# A minibinder against a Nocardia WXG100 protein

The starting design was a 76-residue minibinder with two helices and a short strand lying against its target, a WXG100 family type VII secretion target from Nocardia.

Target sequence: MADSIEVDVDALTKAADLPEEVSRKVRGVIDTLNGTLTGIENDSSNQPWGNDKSGKKFADGDKGYKATRKNMIEGGYSMADALHQFADGERTAADQFRASEGGSTEGLGG

Starting binder sequence: SLREVLRSILLEVMRENARILRRVVRPGKNGRPGREEKLRRIFRRIFRNAFRGKGFLPPEETEREVDAAVDYILSV

Structure prediction before any mutation:
């Protein structure tokens, strides 16, 4: 049944577009979130948790808002990286197949 | 949680990509010895790299999802 298996290397390259596009979208969302939250956190006159000692202790503690949101932001970037590595793996495989199978038009230039 | 939502997105992208990759594998000329095994190793590496070191899935669940995706792609 599968004695004759071929890889459509152009389709393999195109398959990388999906995870790469999702990666870009996730990263863009996380970039915006990170920038927005960082701006709010650095505005000492408008801290959502207050500027007194209780507010700062809430925000700066080990289980505080800033530590929790940092972990979430890092999780988002980790996801974007996973999707990018997926796409990169597909492109690398396509390149390897092209090299081993002569996926270009040999003898015609090109 | 955000991590759970991102995990769901990753899984859905991998499954959709597996559907696309199934079309990458085509009947063609006489197969080379070991070609299916080479493709299985390549696709397994691609899918495993998406999860490796990310903490979105336990290692055993990662292996199951990777194996299921590769089997689906190569079941043509």
């Amino acid at each position: 049944m599968a004695d004759s298996i071929e890889v459509d290397v152009d389709a393999l390259t195109k398959a990388a577009d999906l995870p790469e596009e999702v990666s870009r979208k996730v990263r863009g969302v996380i970039d915006t979130l990170n920038g927005t939250l960082t701006g709010i956190e650095n505005d000492s006159s408008n801290q959502p948790w207050g500027n007194d000692k209780s507010g700062k202790k809430f925000a700066d503690g080990d289980k505080g808002y800033k530590a929790t949101r940092k972990n979430m932001i890092e999780g988002g970037y980790s996801m974007a990286d996973a999707l990018h590595q997926f796409a990169d793996g597909e492109r690398t495989a396509a390149d390897q197949f092209r090299a081993s199978e002569g996926g270009s038009t040999e003898g015609l230039g090109g | 949680s955000l991590r759970e939502v991102l995990r769901s997105i990753l899984l859905e992208v991998m499954r959709e990509n597996a559907r696309i990759l199934r079309r990458v594998v085509r009947p063609g000329k006489n197969g080379r010895p070991g070609r299916e095994e080479k493709l299985r190793r390549i696709f397994r590496r691609i899918f495993r790299n998406a999860f490796r070191g990310k903490g979105f899935l336990p290692p055993e669940e990662t292996e199951r999802e990777v194996d299921a995706a590769v089997d689906y792609i190569l079941s043509v």

The binder's first helix followed a largely hydrophobic surface: L2 met target M72, while L6, I9 and L10 gathered around target M79, and V13, N17 and I20 covered the stretch from target A15 to V22. Binder V24, R26 and G28 formed backbone hydrogen bonds with target D8, E6 and S4. From the second helix, L39 rested on target I5, V7 and F97, and I46, F47 and A50 surrounded target F86.

Every structure, gain, loss and tie described here was computed, not measured. Each variant was compared with the baseline, the best design up to that point.

## 1. R26M+F47L

Carrying R26M+F47L, the complex was predicted to be less stable than the baseline. Binder R26 had paired its backbone with target E6, and F47 in the second helix had leaned on target F86. No reliable pose emerged for the variant. Losing an aromatic contact or a positive charge near the acidic target strand may have hurt, but neither substitution was isolated. Both were dropped.

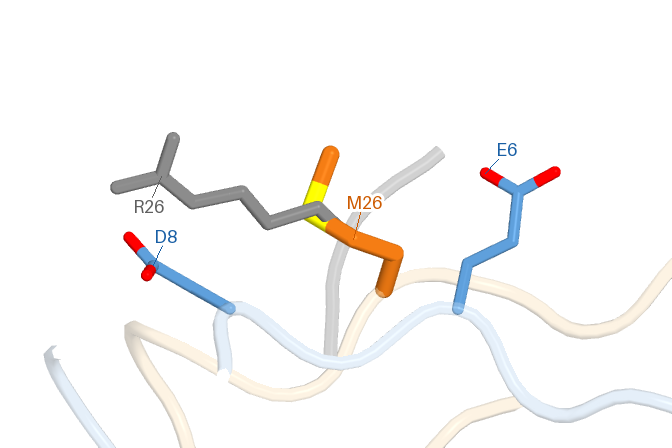
R26M beside target E6 and D8, with the old side chain gray, the new one orange and target residues blue. Throughout, dashed lines are the polar contacts of just the one model drawn; the description keeps to bonds found in a majority of the models.

## 2. G28N

With G28N installed, the design was expected to be an equivalent binder. This loop position gave up its hydrogen bonds to target S4 and only grazed S4 and I5, while binder R35 lost its bond to the target I5 backbone. These bonds seemed dispensable, and the baseline stayed unchanged.

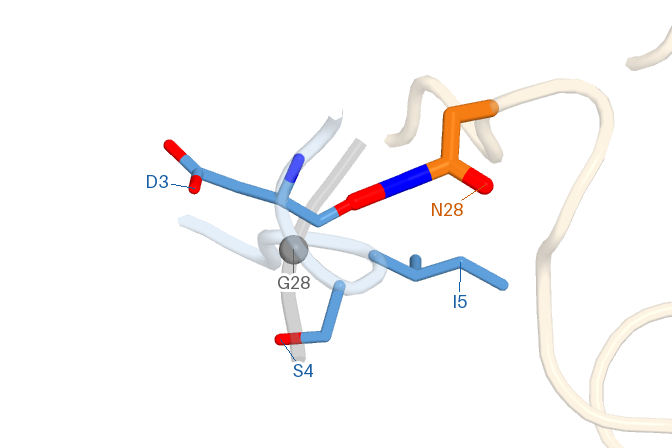
G28N near target D3, S4 and I5, with the old binder laid onto the new pose.

## 3. I46L

Given I46L, the binder was predicted to bind the target better. Leucine occupied the same second-helix site against target F86, G89 and E90. Elsewhere, binder K38 gained contact with target F97, and binder R35 lost its hydrogen bond to target I5. With the partners at position 46 unchanged, the gain may reflect leucine's shape or its greater helix preference compared with β-branched isoleucine. I46L entered the baseline.

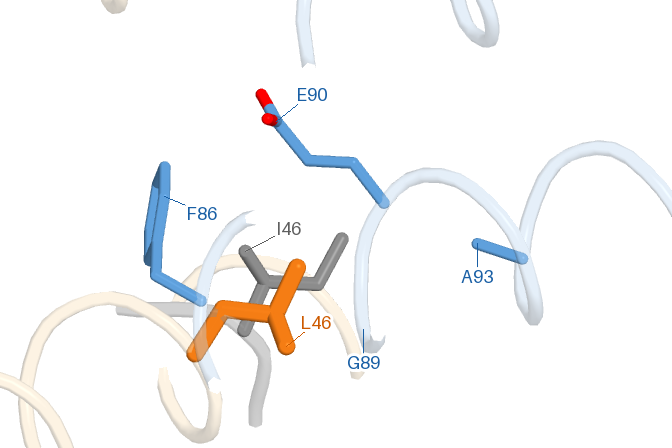
I46L with target F86, G89, E90 and A93.

## 4. R32S

Modelled binding after R32S was worse than that of the baseline. This loop arginine had only brushed target I5 and S100, and serine scarcely reached target D3. Farther away, binder V13 lost contact with target L18 and P19. The faint local contacts did not explain the decline. R32 was kept.

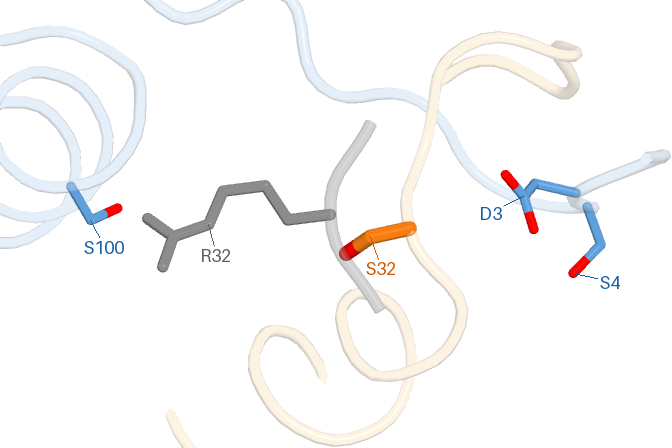
R32S with target D3, S4 and S100.

## 5. L39I

The L39I variant showed reduced predicted binding. Leucine in the second helix had touched target V7 and F97, and isoleucine added target I5 and E6. Binder L6 and F56 also gained contacts, but binder V13 came away from target L18, P19 and V22. A β-branched side chain may have shifted the binder's seating at the first helix's expense. L39 stayed.

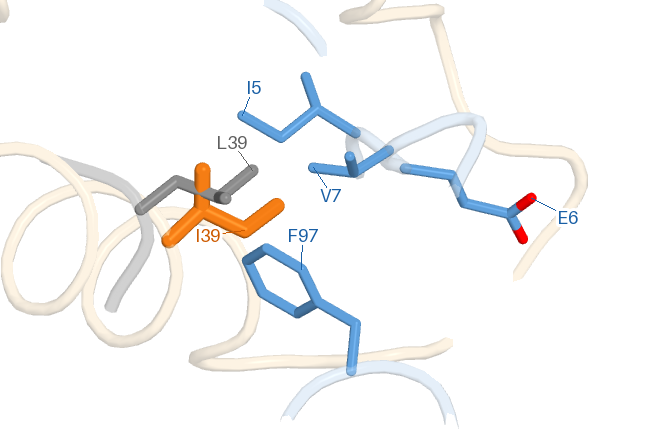
L39I among target I5, E6, V7 and F97.

## 6. M14L+L46F

With M14L+L46F, the modelled complex appeared far less stable than the baseline. Binder M14 and L46 had converged on target F86 from the two helices, and the variant could not be placed with confidence. Phenylalanine may have crowded the surface at target G89, or the shorter leucine may have fitted poorly at position 14. Their effects could not be separated, and neither was retained.

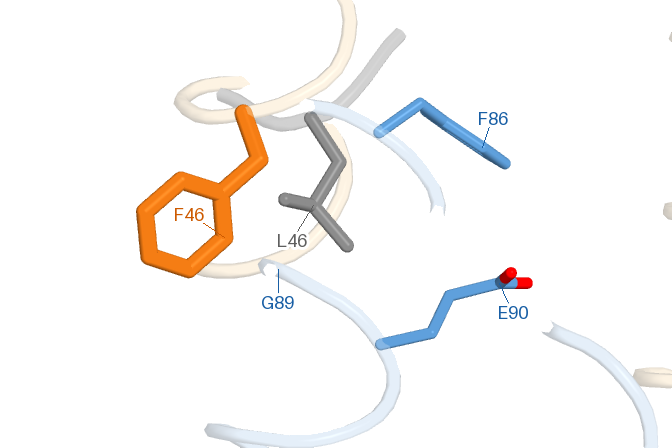
L46F near target F86, G89 and E90, with the variant laid onto the earlier design's pose.

## 7. R35F+E36R

With R35F+E36R installed in the second helix, the design was predicted to be a superior binder. F35 gave up arginine's salt bridge to target E101, kept target V7 and F97, and added I5 and E6. Binder R36 still touched target I5 and made a hydrogen bond to the backbone of target A2.

Binder N17 and V76 gained contacts with target P19 and I5, respectively, while binder G28 lost a hydrogen bond to target S4 and binder K38 left target F97. An aromatic ring could suit this hydrophobic patch, and replacing glutamate with arginine could suit the target's acidic N-terminal segment. Neither earned the credit alone, and both joined the baseline.

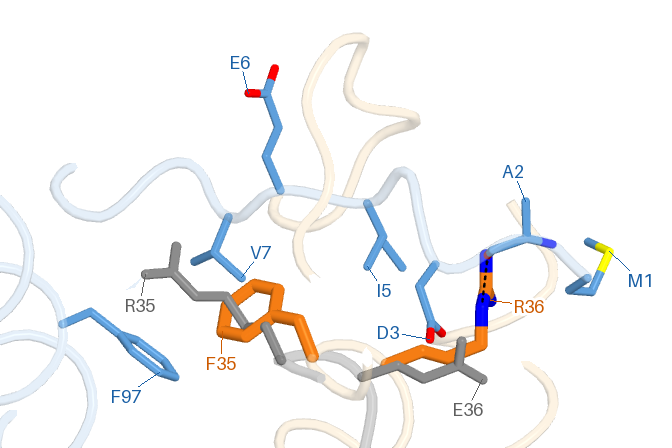
R35F+E36R with target A2, I5, E6, V7 and F97.

## 8. K54A

Given K54A, the binder was expected to bind the target far better. Lysine, near the end of the second helix, had lain against target A82, whereas alanine met target M79. A small, helix-favoring side chain may have settled closer without the cost of partly burying a charge. The gain came although binder V13 left target L83, binder V76 left target I5, and binder R36 lost its bond to target A2. K54A was carried forward.

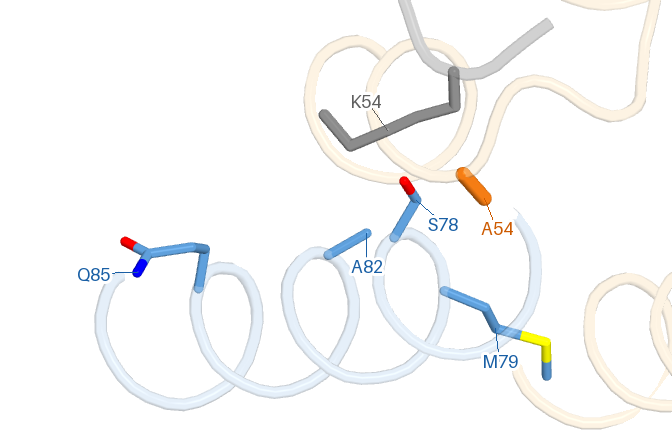
K54A with target S78, M79, A82 and Q85.

## 9. P27Y

Computed binding after P27Y was on par with the baseline. Proline in the binder strand had skimmed target S4, I5 and E6. Tyrosine made firmer contact with S4, while binder L39 lost target I5. Covering this small polar residue apparently offered no net benefit, so P27 remained.

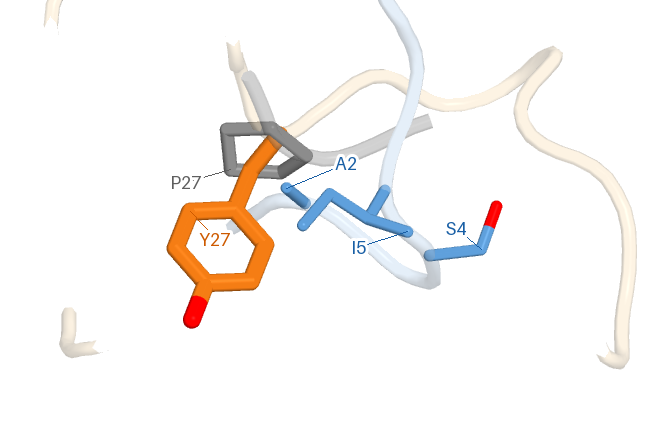
P27Y with target A2, S4 and I5.

## 10. G28E

The G28E variant showed essentially unchanged predicted binding. Glutamate preserved the loop's backbone pairing with target S4 and added contacts with target I5 and E6. As with G28N, the position seemed not to need glycine. The substitution was not adopted.

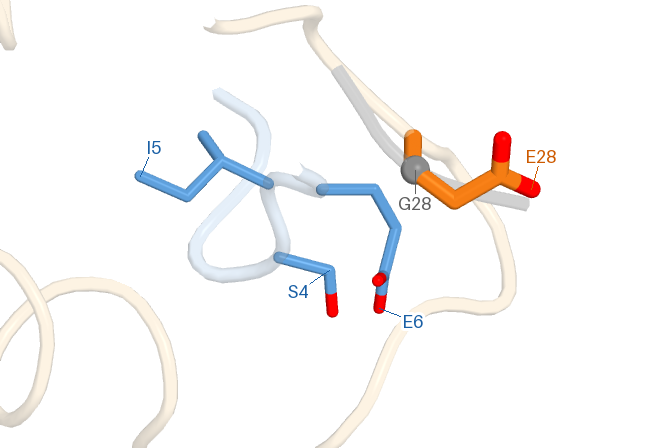
G28E with target S4, I5 and E6.

## 11. P27R+F35K

Carrying P27R+F35K, the modelled complex appeared as stable as the baseline. Binder R27 hardly reached target S4, and binder K35 kept target F97 but lost I5 and V7. Unless the substitutions offset each other, position 35 did not require a ring, perhaps because lysine's aliphatic stem also offers nonpolar surface. The baseline stood.

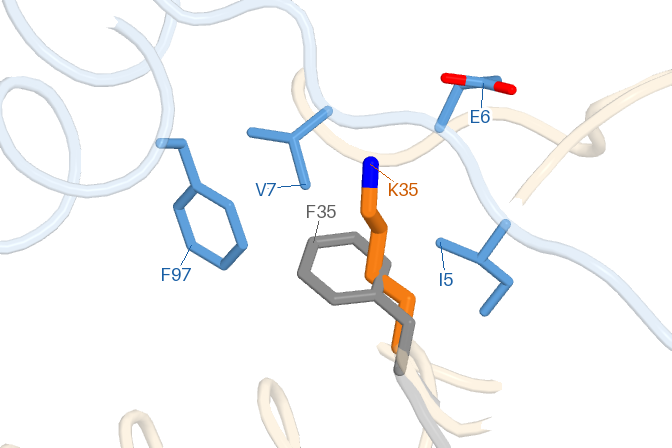
F35K with target I5, E6, V7 and F97.

## 12. G53K

With G53K installed, the design was computed to be an equivalent binder. Glycine in the second helix had made marginal contact with target S78 and A82, and lysine rested on A82. Binder F56 gained target G75, while binder L39 lost target I5. There appeared to be room for a long side chain but no reward, and G53 stayed.

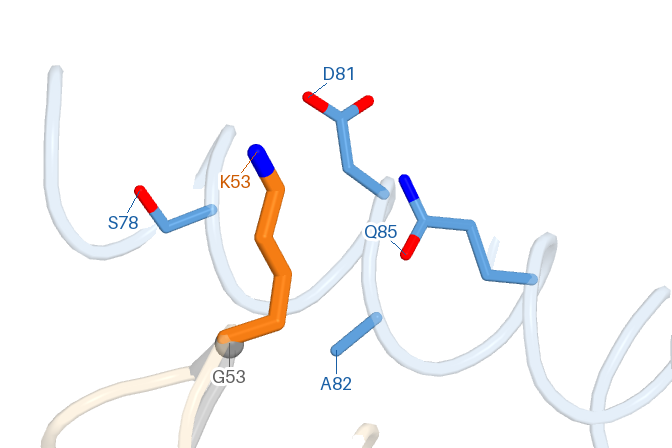
G53K with target S78, D81, A82 and Q85.

## 13. R36L

Given R36L, the binder was predicted to bind no differently. Leucine touched target I5 just as arginine had, suggesting that a positive charge here was unnecessary in this baseline. R36 was retained.

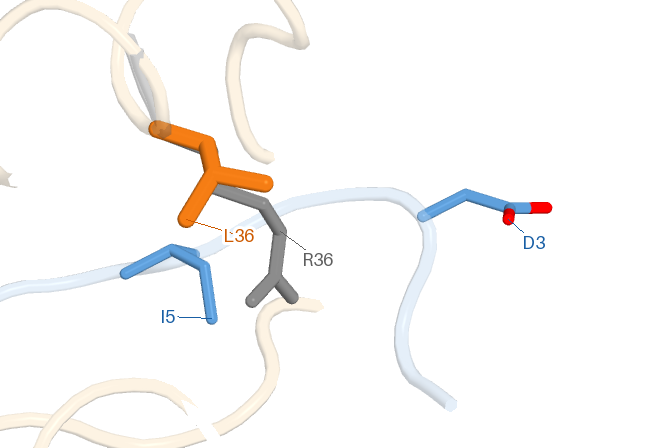
R36L with target D3 and I5.

## 14. I20V

Predicted binding after I20V roughly matched the baseline. The shorter side chain in the first helix kept target A15 but no longer reached L18. Binder I42 and V76 picked up target L108 and I5, respectively, and binder L39 lost I5. These shifts may have balanced out, and I20 remained.

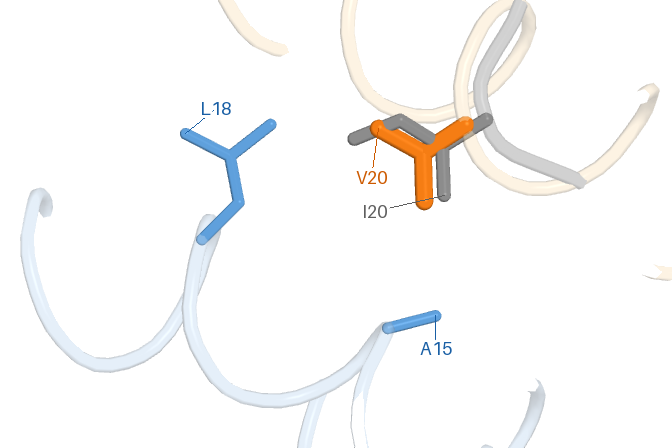
I20V with target A15 and L18.

## 15. F47Y

The F47Y variant showed similar modelled binding to the baseline. Either ring lay against target F86, so the added hydroxyl seemed tolerated. In the first helix, L10 gained target L83, V13 gained target L18, and N17 lost target P19. F47 was kept.

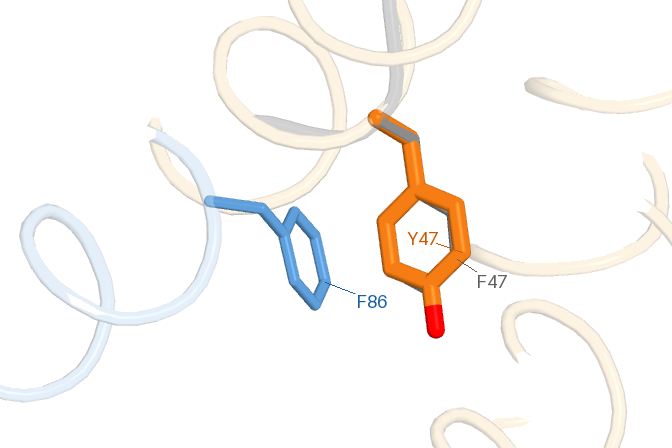
F47Y beside target F86.

## 16. F56L

Carrying F56L, the complex was predicted to be about as stable as the baseline. Both side chains reached target M79 from the loop after the second helix, suggesting that an aliphatic group served as well as a ring. The baseline did not change.

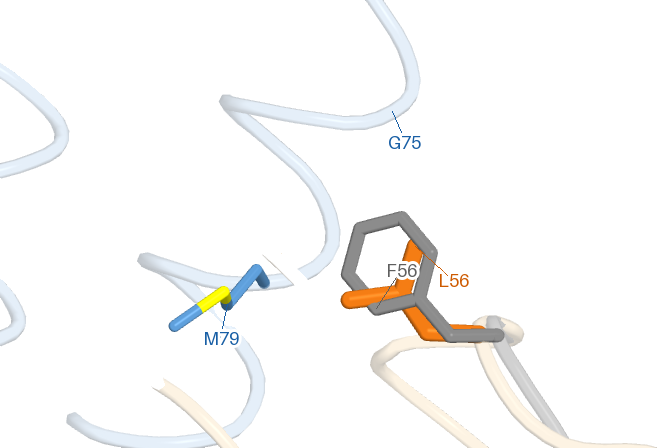
F56L with target G75 and M79.

## 17. N17Q+P27R

With N17Q+P27R installed, the design was expected to be a comparable binder. Q17 in the first helix kept target P19 and F86 and added hydrogen bonds to target E90 and the A15 backbone. Binder R27 only brushed target M1 and S4. The new bonds may merely have repaid the cost of removing water from the polar groups. Neither substitution was adopted.

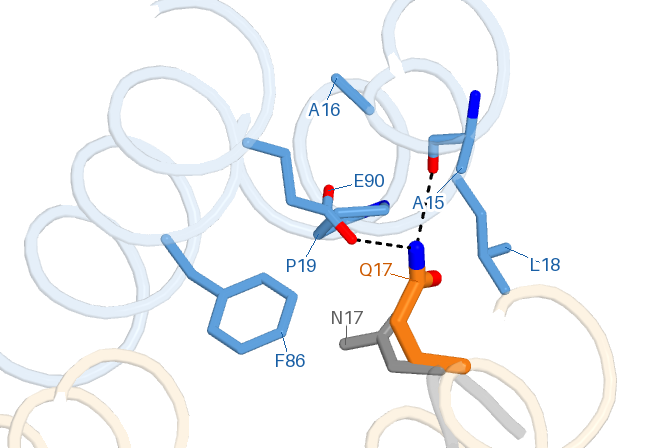
N17Q with target A15, P19, F86 and E90.

## The resulting design and what the target wants

The best design was variant 8, carrying R35F+E36R+I46L+K54A. It had a confidently modelled interface and was predicted to bind far better than the start.

Final binder sequence: SLREVLRSILLEVMRENARILRRVVRPGKNGRPGFREKLRRIFRRLFRNAFRGAGFLPPEETEREVDAAVDYILSV

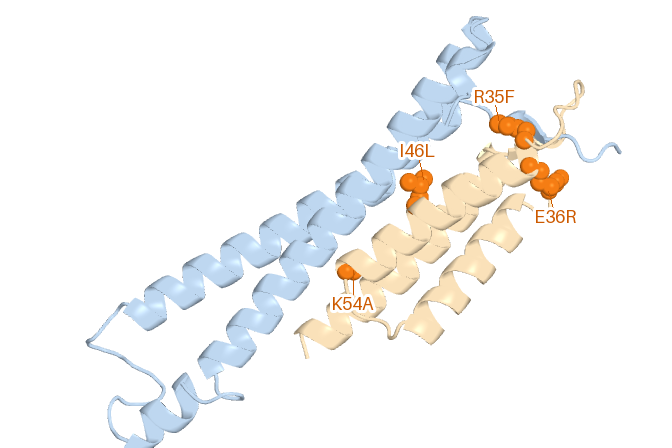
The final complex, with the target pale blue, the binder pale orange and side chains that differ from the start as orange spheres.

The predictions favored a mostly hydrophobic face alongside backbone pairing from binder V24, R26 and G28. Binder L6, I9, L10, A54 and F56 covered target M79; binder M14, N17, L46, F47 and A50 enclosed target F86; and binder F35, R36, L39 and I42 shared the patch formed by target I5, V7 and F97.

The clearest preferences were for small alanine over lysine at binder position 54, leucine over isoleucine at 39 and 46, and arginine over serine at 32. F35 and R36 helped as a pair, though other long side chains were tolerated at each. Position 47 accepted either ring tested, and 20 and 56 accepted smaller hydrophobic residues, while extra bulk at 27, 28 or 53 brought no gain. The predictions argued against M14L+L46F and R26M+F47L, both of which altered the cluster around target F86, and against treating added contacts alone as a sign of better binding.